# Minibinder variants against cysteine dioxygenase type I

The target is cysteine dioxygenase type I from Actinomycetes.

Target sequence: MTTAIQLDVHPELDQPLLRDLIFPERPLWTPRQLRDLTRTVASELTTSLLGVLDYTEPQRWWARLALTGGVELWLLSWLPGQGTPPHDHGGAAGSFTVLRGIVSEDYRYPGGPIRSNRLPVGHSVAFGGGRAHQVRNLDQAPAATVHAYSPPLLPTREYRGLEDVR

Starting binder sequence: MKKYPFKLTQKGKTITIKVKNIKNQKESQEVFIKLIEFAYEKGILPPDTDYQADLTDDGELILIFESKVKVKNSIEEV

Co-folded model of the target and the binder:
């Protein structure tokens, strides 16, 4: 290790279990490691997450749960009709796990087809760099998801539609 | 934006990419992004493929993944 370790944890989730999961000395997380992280956080910290969770209009609610030099971890909510624009992740690997409700993901890799997922509670997606996607709540109940990305805080590109991902 | 030499090897379906002399965590992340872009551009990293990545204590960045595409062992740059 050549530098000081960055560790930023949401005060309402600052507990040993979370600190043990985020390995602040790990500079790069793989899709599998990110999936394990979002699954474990969603399943083992459910009560704490529900205590933080909120819903807002017209803009989606979100909270950062943790940030290290190697990973960012977020809780997002989705009222019916809320979603992201289509976007990429700047080359970062990512994962999200559904905590509550159902979300729909449309995604594309450059040069490939647009594909779709409908993801109920407990389901996860993990991906390497290059996936662009749009996540939306197309159902009638509120939803929430836990997200992780590595490297953290990379700039992303937004698209008008996934058909523009090349 | 500087060029980074990397060693590309394949054994069976397993592709390994190694970069030496990475000085710190931020540099490893920048080089990692370049390696991922290279691998997608060349078509050797399939969509939805999990990969392994590590930065060793002696400054070697290692990227490992499975590919059906055959490559020759080489030294290249990103």
């Amino acid at each position: 290790m050549t530098t000081a370790i960055q560790l930023d944890v949401h005060p309402e989730l600052d507990q040993p279990l979370l600190r043990d999961l985020i390995f602040p000395e790990r500079p790069l997380w793989t899709p599998r490691q990110l999936r394990d992280l979002t699954r474990t956080v969603a399943s083992e910290l459910t009560t704490s997450l529900l205590g933080v969770l909120d819903y807002t209009e017209p803009q989606r609610w979100w909270a950062r749960l943790a940030l290290t030099g190697g990973v960012e971890l977020w809780l997002l909510s989705w009222l019916p009709g809320q979603g992201t624009p289509p976007h990429d992740h700047g080359g970062a690997a990512g994962s999200f796990t559904v905590l509550r409700g159902i979300v729909s993901e449309d995604y594309r890799y450059p040069g490939g087809p647009i594909r779709s997922n409908r993801l109920p509670v407990g389901h996860s997606v993990a991906f390497g760099g290059g996936r662009a996607h749009q996540v939306r709540n197309l159902d009638q109940a509120p939803a929430a998801t836990v997200h992780a990305y590595s490297p953290p805080l990379l700039p992303t590109r937004e698209y008008r539609g996934l058909e523009d991902v090349r | 934006m500087k060029k980074y030499p990397f060693k590309l090897t394949q054994k069976g379906k397993t592709i390994t990419i190694k970069v030496k002399n990475i000085k710190n965590q931020k540099e490893s992340q920048e080089v990692f992004i370049k390696l991922i872009e290279f691998a997608y551009e060349k078509g050797i990293l399939p969509p939805d493929t999990d990969y392994q990545a590590d930065l060793t204590d002696d400054g070697e960045l290692i990227l490992i993944f499975e590919s059906k595409v055959k490559v020759k062992n080489s030294i290249e740059e990103v």

Nothing here is measured: all structures and outcomes are computed predictions.

## Step 1: p.Ile33Pro

Binder Ile33, in the first helix, becomes proline. The starting design has no reliable placement on the target, so its contacts are unknown. Does p.Ile33Pro improve complementarity at the interface?

Prediction: No, computed binding is about the same, and the starting design remains the running best. The variant's placement is equally uncertain, leaving no contacts to interpret.

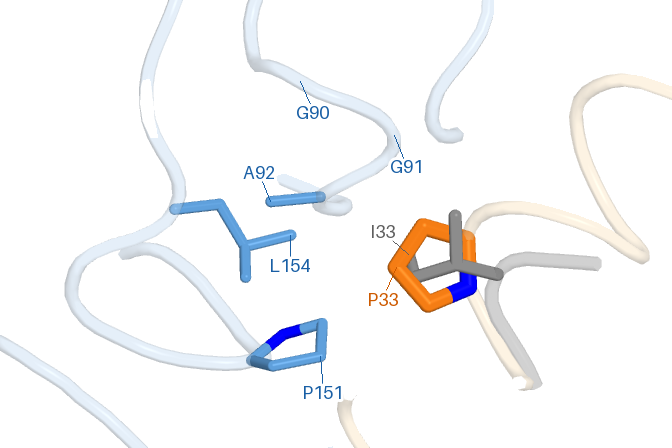
Binder p.Ile33Pro, with the old side chain gray, the new one orange, and target residues including Gly91, Pro151 and Leu154 blue. The close-ups each come from a single predicted structure, whose polar contacts are dashed; the discussion ignores those that don't recur across predictions.

## Step 2: p.Gln29Phe and p.Ile36His

In the binder's first helix, polar Gln29 becomes aromatic and hydrophobic Ile36 becomes more polar. Neither has known target partners. Is this variant affinity-enhancing, affinity-reducing or neutral?

Prediction: Affinity-reducing in the model, so both mutations are dropped. The binder still lacks a dependable position, and the two effects cannot be separated.

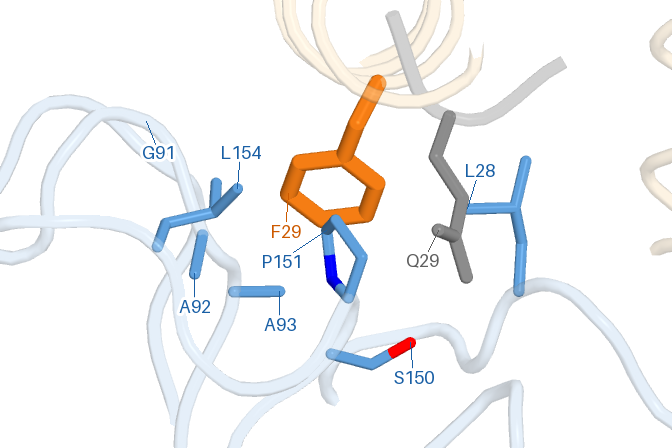
Binder p.Gln29Phe with target Leu28, Gly91, Pro151 and Leu154.

## Step 3: p.Ile33Gln

Binder Ile33, its contacts still undefined, trades a branched hydrocarbon for a polar amide. Is p.Ile33Gln worse at binding than the running best?

Prediction: Yes, it is predicted to be worse and is set aside. The site may prefer a nonpolar side chain, but there is no trustworthy interface to confirm this.

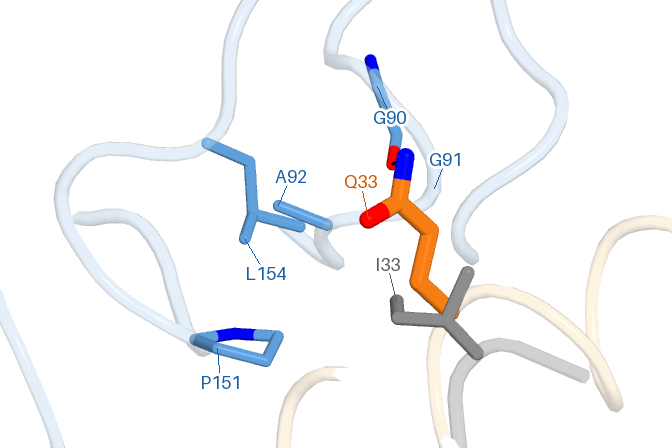
Binder p.Ile33Gln with target Gly91, Pro151 and Leu154.

## Step 4: p.Phe32Trp

Binder Phe32, a first-helix residue with no assignable partner, becomes the larger aromatic tryptophan. Does p.Phe32Trp improve the fit to the target?

Prediction: No, modelled binding is essentially unchanged, and Phe32 stays. The tryptophan rests against target Leu28 and Pro151, which suggests room for a large ring but no net benefit from it.

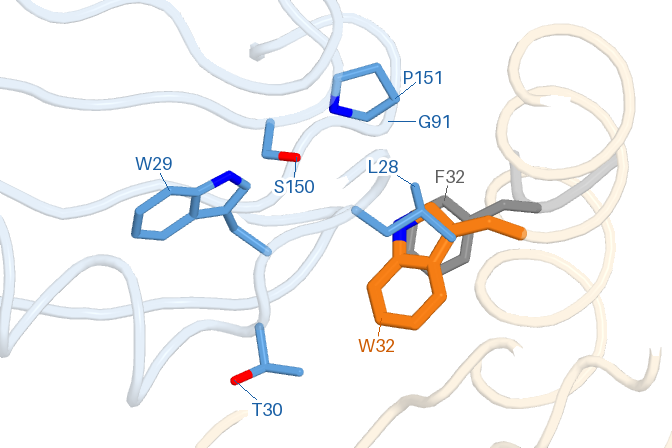
Binder p.Phe32Trp with target Leu28, Thr30 and Pro151.

## Step 5: p.Ser28Glu

Binder Ser28, also in the first helix and without established contacts, becomes a longer, negatively charged glutamate. Does p.Ser28Glu classify as affinity-enhancing, affinity-reducing or neutral?

Prediction: It is expected to reduce affinity and is not kept. Added bulk or charge could be responsible, though the complex is too uncertain to tell.

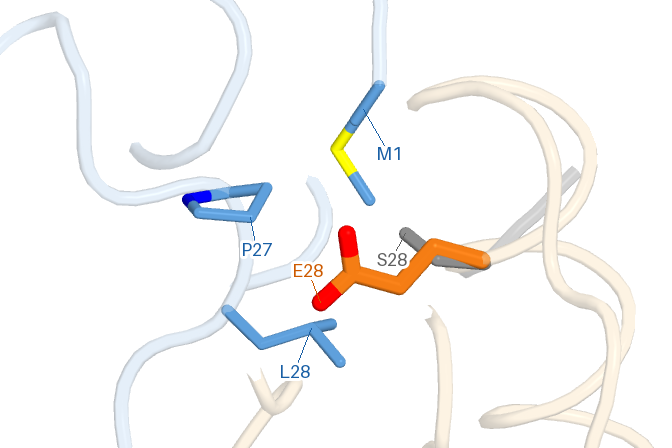
Binder p.Ser28Glu with target Met1, Pro27 and Leu28.

## Step 6: p.Gln29Asn

Binder Gln29, whose partners remain unresolved, keeps its amide but is shortened by one methylene group. Is p.Gln29Asn a weaker binder than the running best?

Prediction: Yes, it is computed to be weaker, so Gln29 stays. No reliable contacts explain this. Shorter reach and asparagine's lower tendency to form helices are both possible causes.

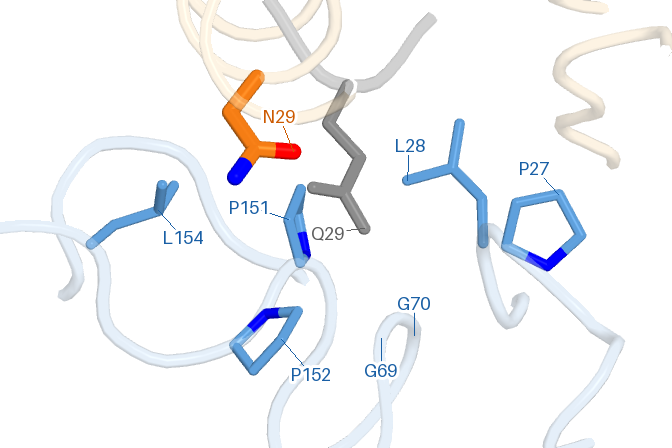
Binder p.Gln29Asn with target Pro27, Leu28, Gly69 and Pro151.

## Step 7: p.Tyr40Phe

Binder Tyr40, farther along the first helix and with no defined contacts, loses its hydroxyl group. Does p.Tyr40Phe make the interface more complementary?

Prediction: No, predicted binding is comparable, and Tyr40 is retained. The phenylalanine makes no consistent contact with the target, so this says little about the hydroxyl's role in a formed interface.

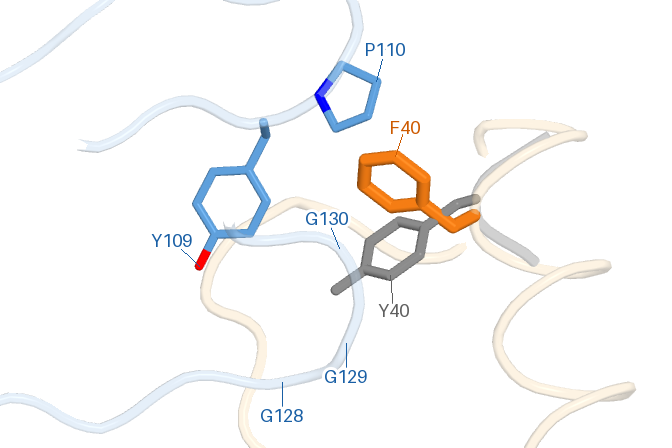
Binder p.Tyr40Phe with target Tyr109, Pro110 and Gly130.

## Step 8: p.Ser28Ala and p.Glu37Met

Two polar residues of the binder's first helix, neither with known partners, turn nonpolar: Ser28 loses its hydroxyl and Glu37 its charge. Is the pair affinity-enhancing, affinity-reducing or neutral?

Prediction: Affinity-enhancing, as modelled, and the variant becomes the running best. Ala28 only grazes target Leu28, while Met37 has no persistent partner. With so little direct contact, the gain may come from a steadier helix, since alanine favors helices more than serine does, or from removing an unfavorable charge. Neither mutation can be credited alone.

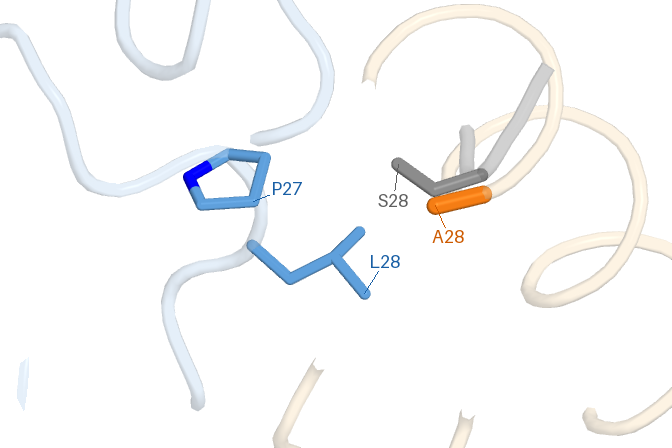
Binder p.Ser28Ala with target Pro27 and Leu28.

## Step 9: p.Ala53Tyr

Binder Ala53, in the third strand, lightly brushes target Thr30. Tyrosine puts a bulky ring in its place. Is p.Ala53Tyr worse at binding than the running best?

Prediction: Yes, expected binding is worse, and Ala53 stays. The tyrosine lies against target Leu28 and Thr30, so the added contact does not explain the decline. Its bulk may disturb how the rest of the binder sits.

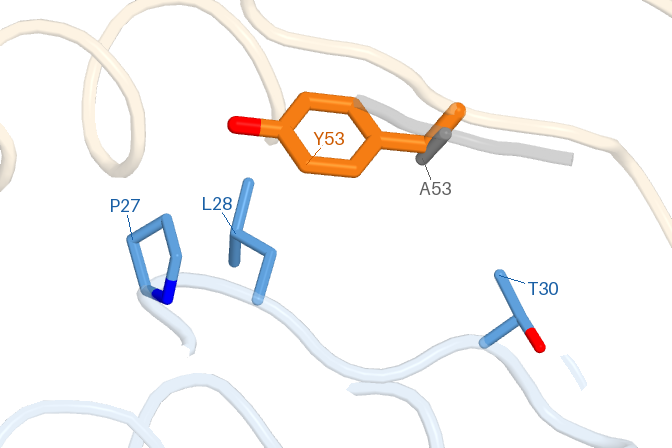
Binder p.Ala53Tyr with target Pro27, Leu28 and Thr30.

## Step 10: p.Asp48Tyr

Binder Asp48, in a loop, leans on target Tyr109, hydrogen-bonds to it, and forms a salt bridge with target Arg131. Does replacing it with tyrosine improve complementarity?

Prediction: No, computed binding worsens, and Asp48 is kept. The tyrosine instead hydrogen-bonds to target Arg35 and touches target Ala126. Elsewhere, binder Phe32 gains target Pro151, and target Leu28 exchanges binder Gln29 for binder Ala53. These new contacts probably fail to repay the loss of the charge pair and the bond to Tyr109.

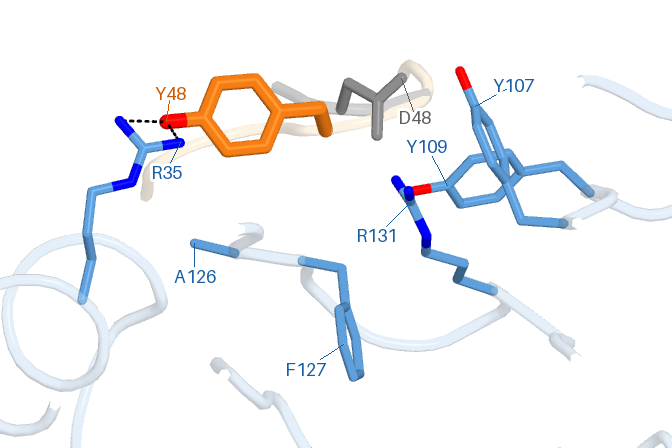
Binder p.Asp48Tyr with target Arg35, Tyr109, Ala126 and Arg131.

## Step 11: p.Ile33Pro

In the running best, which carries Ala28 and Met37, binder Ile33 sits against target Gly91, Pro151 and Leu154. In this setting, is p.Ile33Pro affinity-enhancing, affinity-reducing or neutral?

Prediction: It enhances predicted affinity and joins the running best. Pro33 keeps the same target partners. Binder Gln29 shifts from target Leu28 to Pro27, and binder Met37 reaches target Gly91.

Proline often bends a helix, and its compact, nonpolar ring may adjust how this one meets the target. The same mutation is neutral in step 1, so its benefit appears to depend on one or both mutations from step 8.

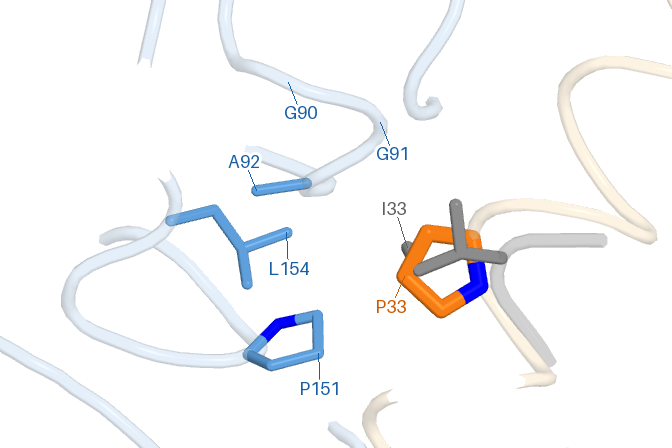
Binder p.Ile33Pro with target Gly90, Gly91, Ala92, Pro151 and Leu154.

## Step 12: p.Phe32Leu

Binder Phe32 presses against target Leu28. Leucine keeps the position hydrophobic but removes the ring. Does p.Phe32Leu bind less well than the running best?

Prediction: Yes, modelled binding is far worse, and Phe32 stays. The leucine still meets target Leu28, but binder Tyr51 loses contact with target Thr30. A large aromatic side chain may support the neighboring packing, which would also fit the tolerance of tryptophan in the starting design.

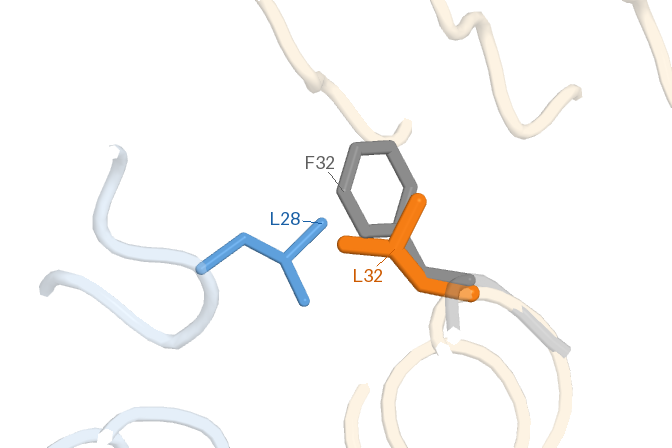
Binder p.Phe32Leu with target Leu28.

## Step 13: p.Asp50Gly and p.Tyr51Met

In a binder loop, Asp50 touches target Arg32 and hydrogen-bonds to its backbone, while Tyr51 covers target Thr30 and Pro31. Does changing them to glycine and methionine, respectively, improve the fit?

Prediction: No, predicted binding worsens greatly, and both mutations are discarded. The binder can no longer be placed with confidence. Glycine removes a hydrogen-bonding side chain and methionine replaces a flat ring with a flexible chain, so together they may loosen an anchoring loop. Their separate shares are unknown.

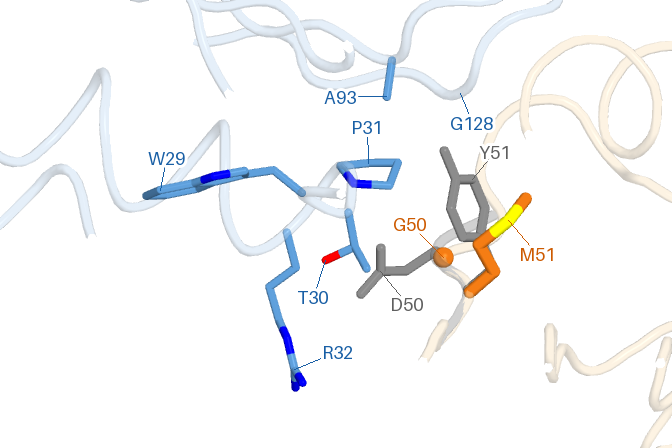
Binder p.Asp50Gly and p.Tyr51Met, laid onto the earlier design's pose, with target Thr30, Pro31 and Arg32.

## Step 14: p.Gln25Trp

Binder Gln25, in the first helix, contacts target Pro27. Tryptophan replaces its amide with a broad indole ring. Is p.Gln25Trp affinity-enhancing, affinity-reducing or neutral?

Prediction: Strongly affinity-enhancing in the model, making this the running best. Trp25 keeps target Pro27 and spreads across target Thr3, Glu25, Arg26 and Gly69. Binder Leu55 also picks up target Pro27.

Some packing is lost: binder Gln29, Pro33 and Met37 ease away from target Pro27, Leu154 and Gly91, respectively. The indole's wide coverage of the target's loops probably outweighs those losses.

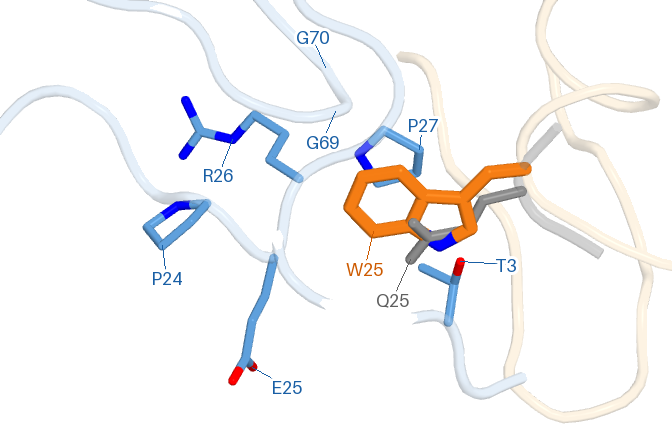
Binder p.Gln25Trp with target Thr3, Glu25, Arg26, Pro27 and Gly69.

## Step 15: p.Tyr40His

Binder Tyr40 now lies on target Gly130. Histidine has a smaller, more polar ring. Is p.Tyr40His worse at binding than the running best?

Prediction: Yes, it is expected to bind far worse, and Tyr40 remains. The histidine keeps target Gly130 and adds target Tyr109, while binder Met37 also reaches Gly130, so the contacts do not account for the drop. The exposed backbone at a glycine may suit a larger, less polar ring, consistent with phenylalanine's neutral result in the starting design.

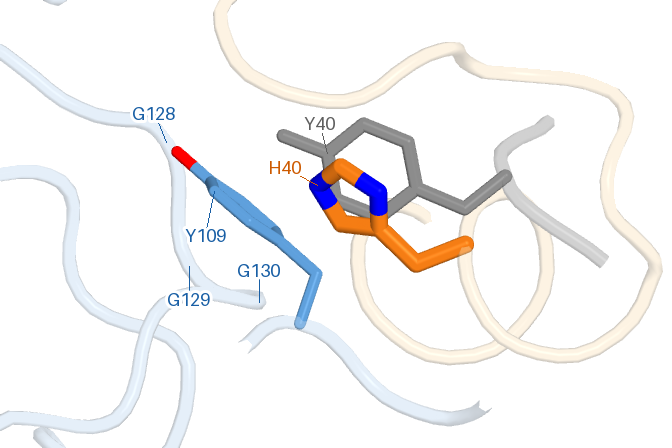
Binder p.Tyr40His with target Tyr109, Gly128, Gly129 and Gly130.

## The design with p.Gln25Trp, p.Ser28Ala, p.Ile33Pro and p.Glu37Met

The overall best is the variant from step 14. It is predicted to bind far better than the starting design, and its interface is modelled with confidence.

Final binder sequence: MKKYPFKLTQKGKTITIKVKNIKNWKEAQEVFPKLIMFAYEKGILPPDTDYQADLTDDGELILIFESKVKVKNSIEEV

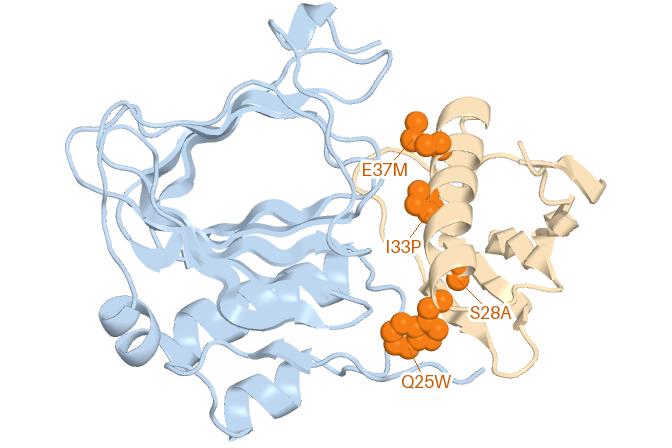
The whole final complex, with the target pale blue, the binder pale orange, and side chains that differ from the start as orange spheres.

## What this target wants from a binder

Along the binder's first helix, the predictions favor large aromatic side chains against the target's loops: Trp25 on the patch around target Pro27, Phe32 on target Leu28, and Tyr40 on target Gly130. Between them, binder Gln29 supplies an amide long enough to hydrogen-bond to the backbones of target Pro27 and Gly69 while touching target Pro151. Compact binder Pro33 meets target Gly91, and its benefit appears only once the Ala28 and Met37 pair is present.

In the binder's loop, the favored residues combine acidic groups with rings. Asp48 pairs with target Arg131 and hydrogen-bonds to target Tyr109, which binder Pro47 also touches. Binder Asp50 meets target Arg32, and binder Tyr51 covers target Thr30 and Pro31. Farther on, binder Leu55 contacts target Met1 and Pro27, and binder Asp57 forms a backbone hydrogen bond with Met1, although no step tests these two positions.

The predictions argue against shrinking the binder's aromatic residues at 32 and 40, shortening Gln29, trading Asp48 for tyrosine, or placing a bulky ring at 53. Glutamate at 28, glutamine at 33, and the pairs p.Gln29Phe with p.Ile36His and p.Asp50Gly with p.Tyr51Met are also disfavored. Extra contact alone is a poor guide: binder Tyr53 and His40 each touch more of the target than the residues they replace, yet both lower predicted affinity.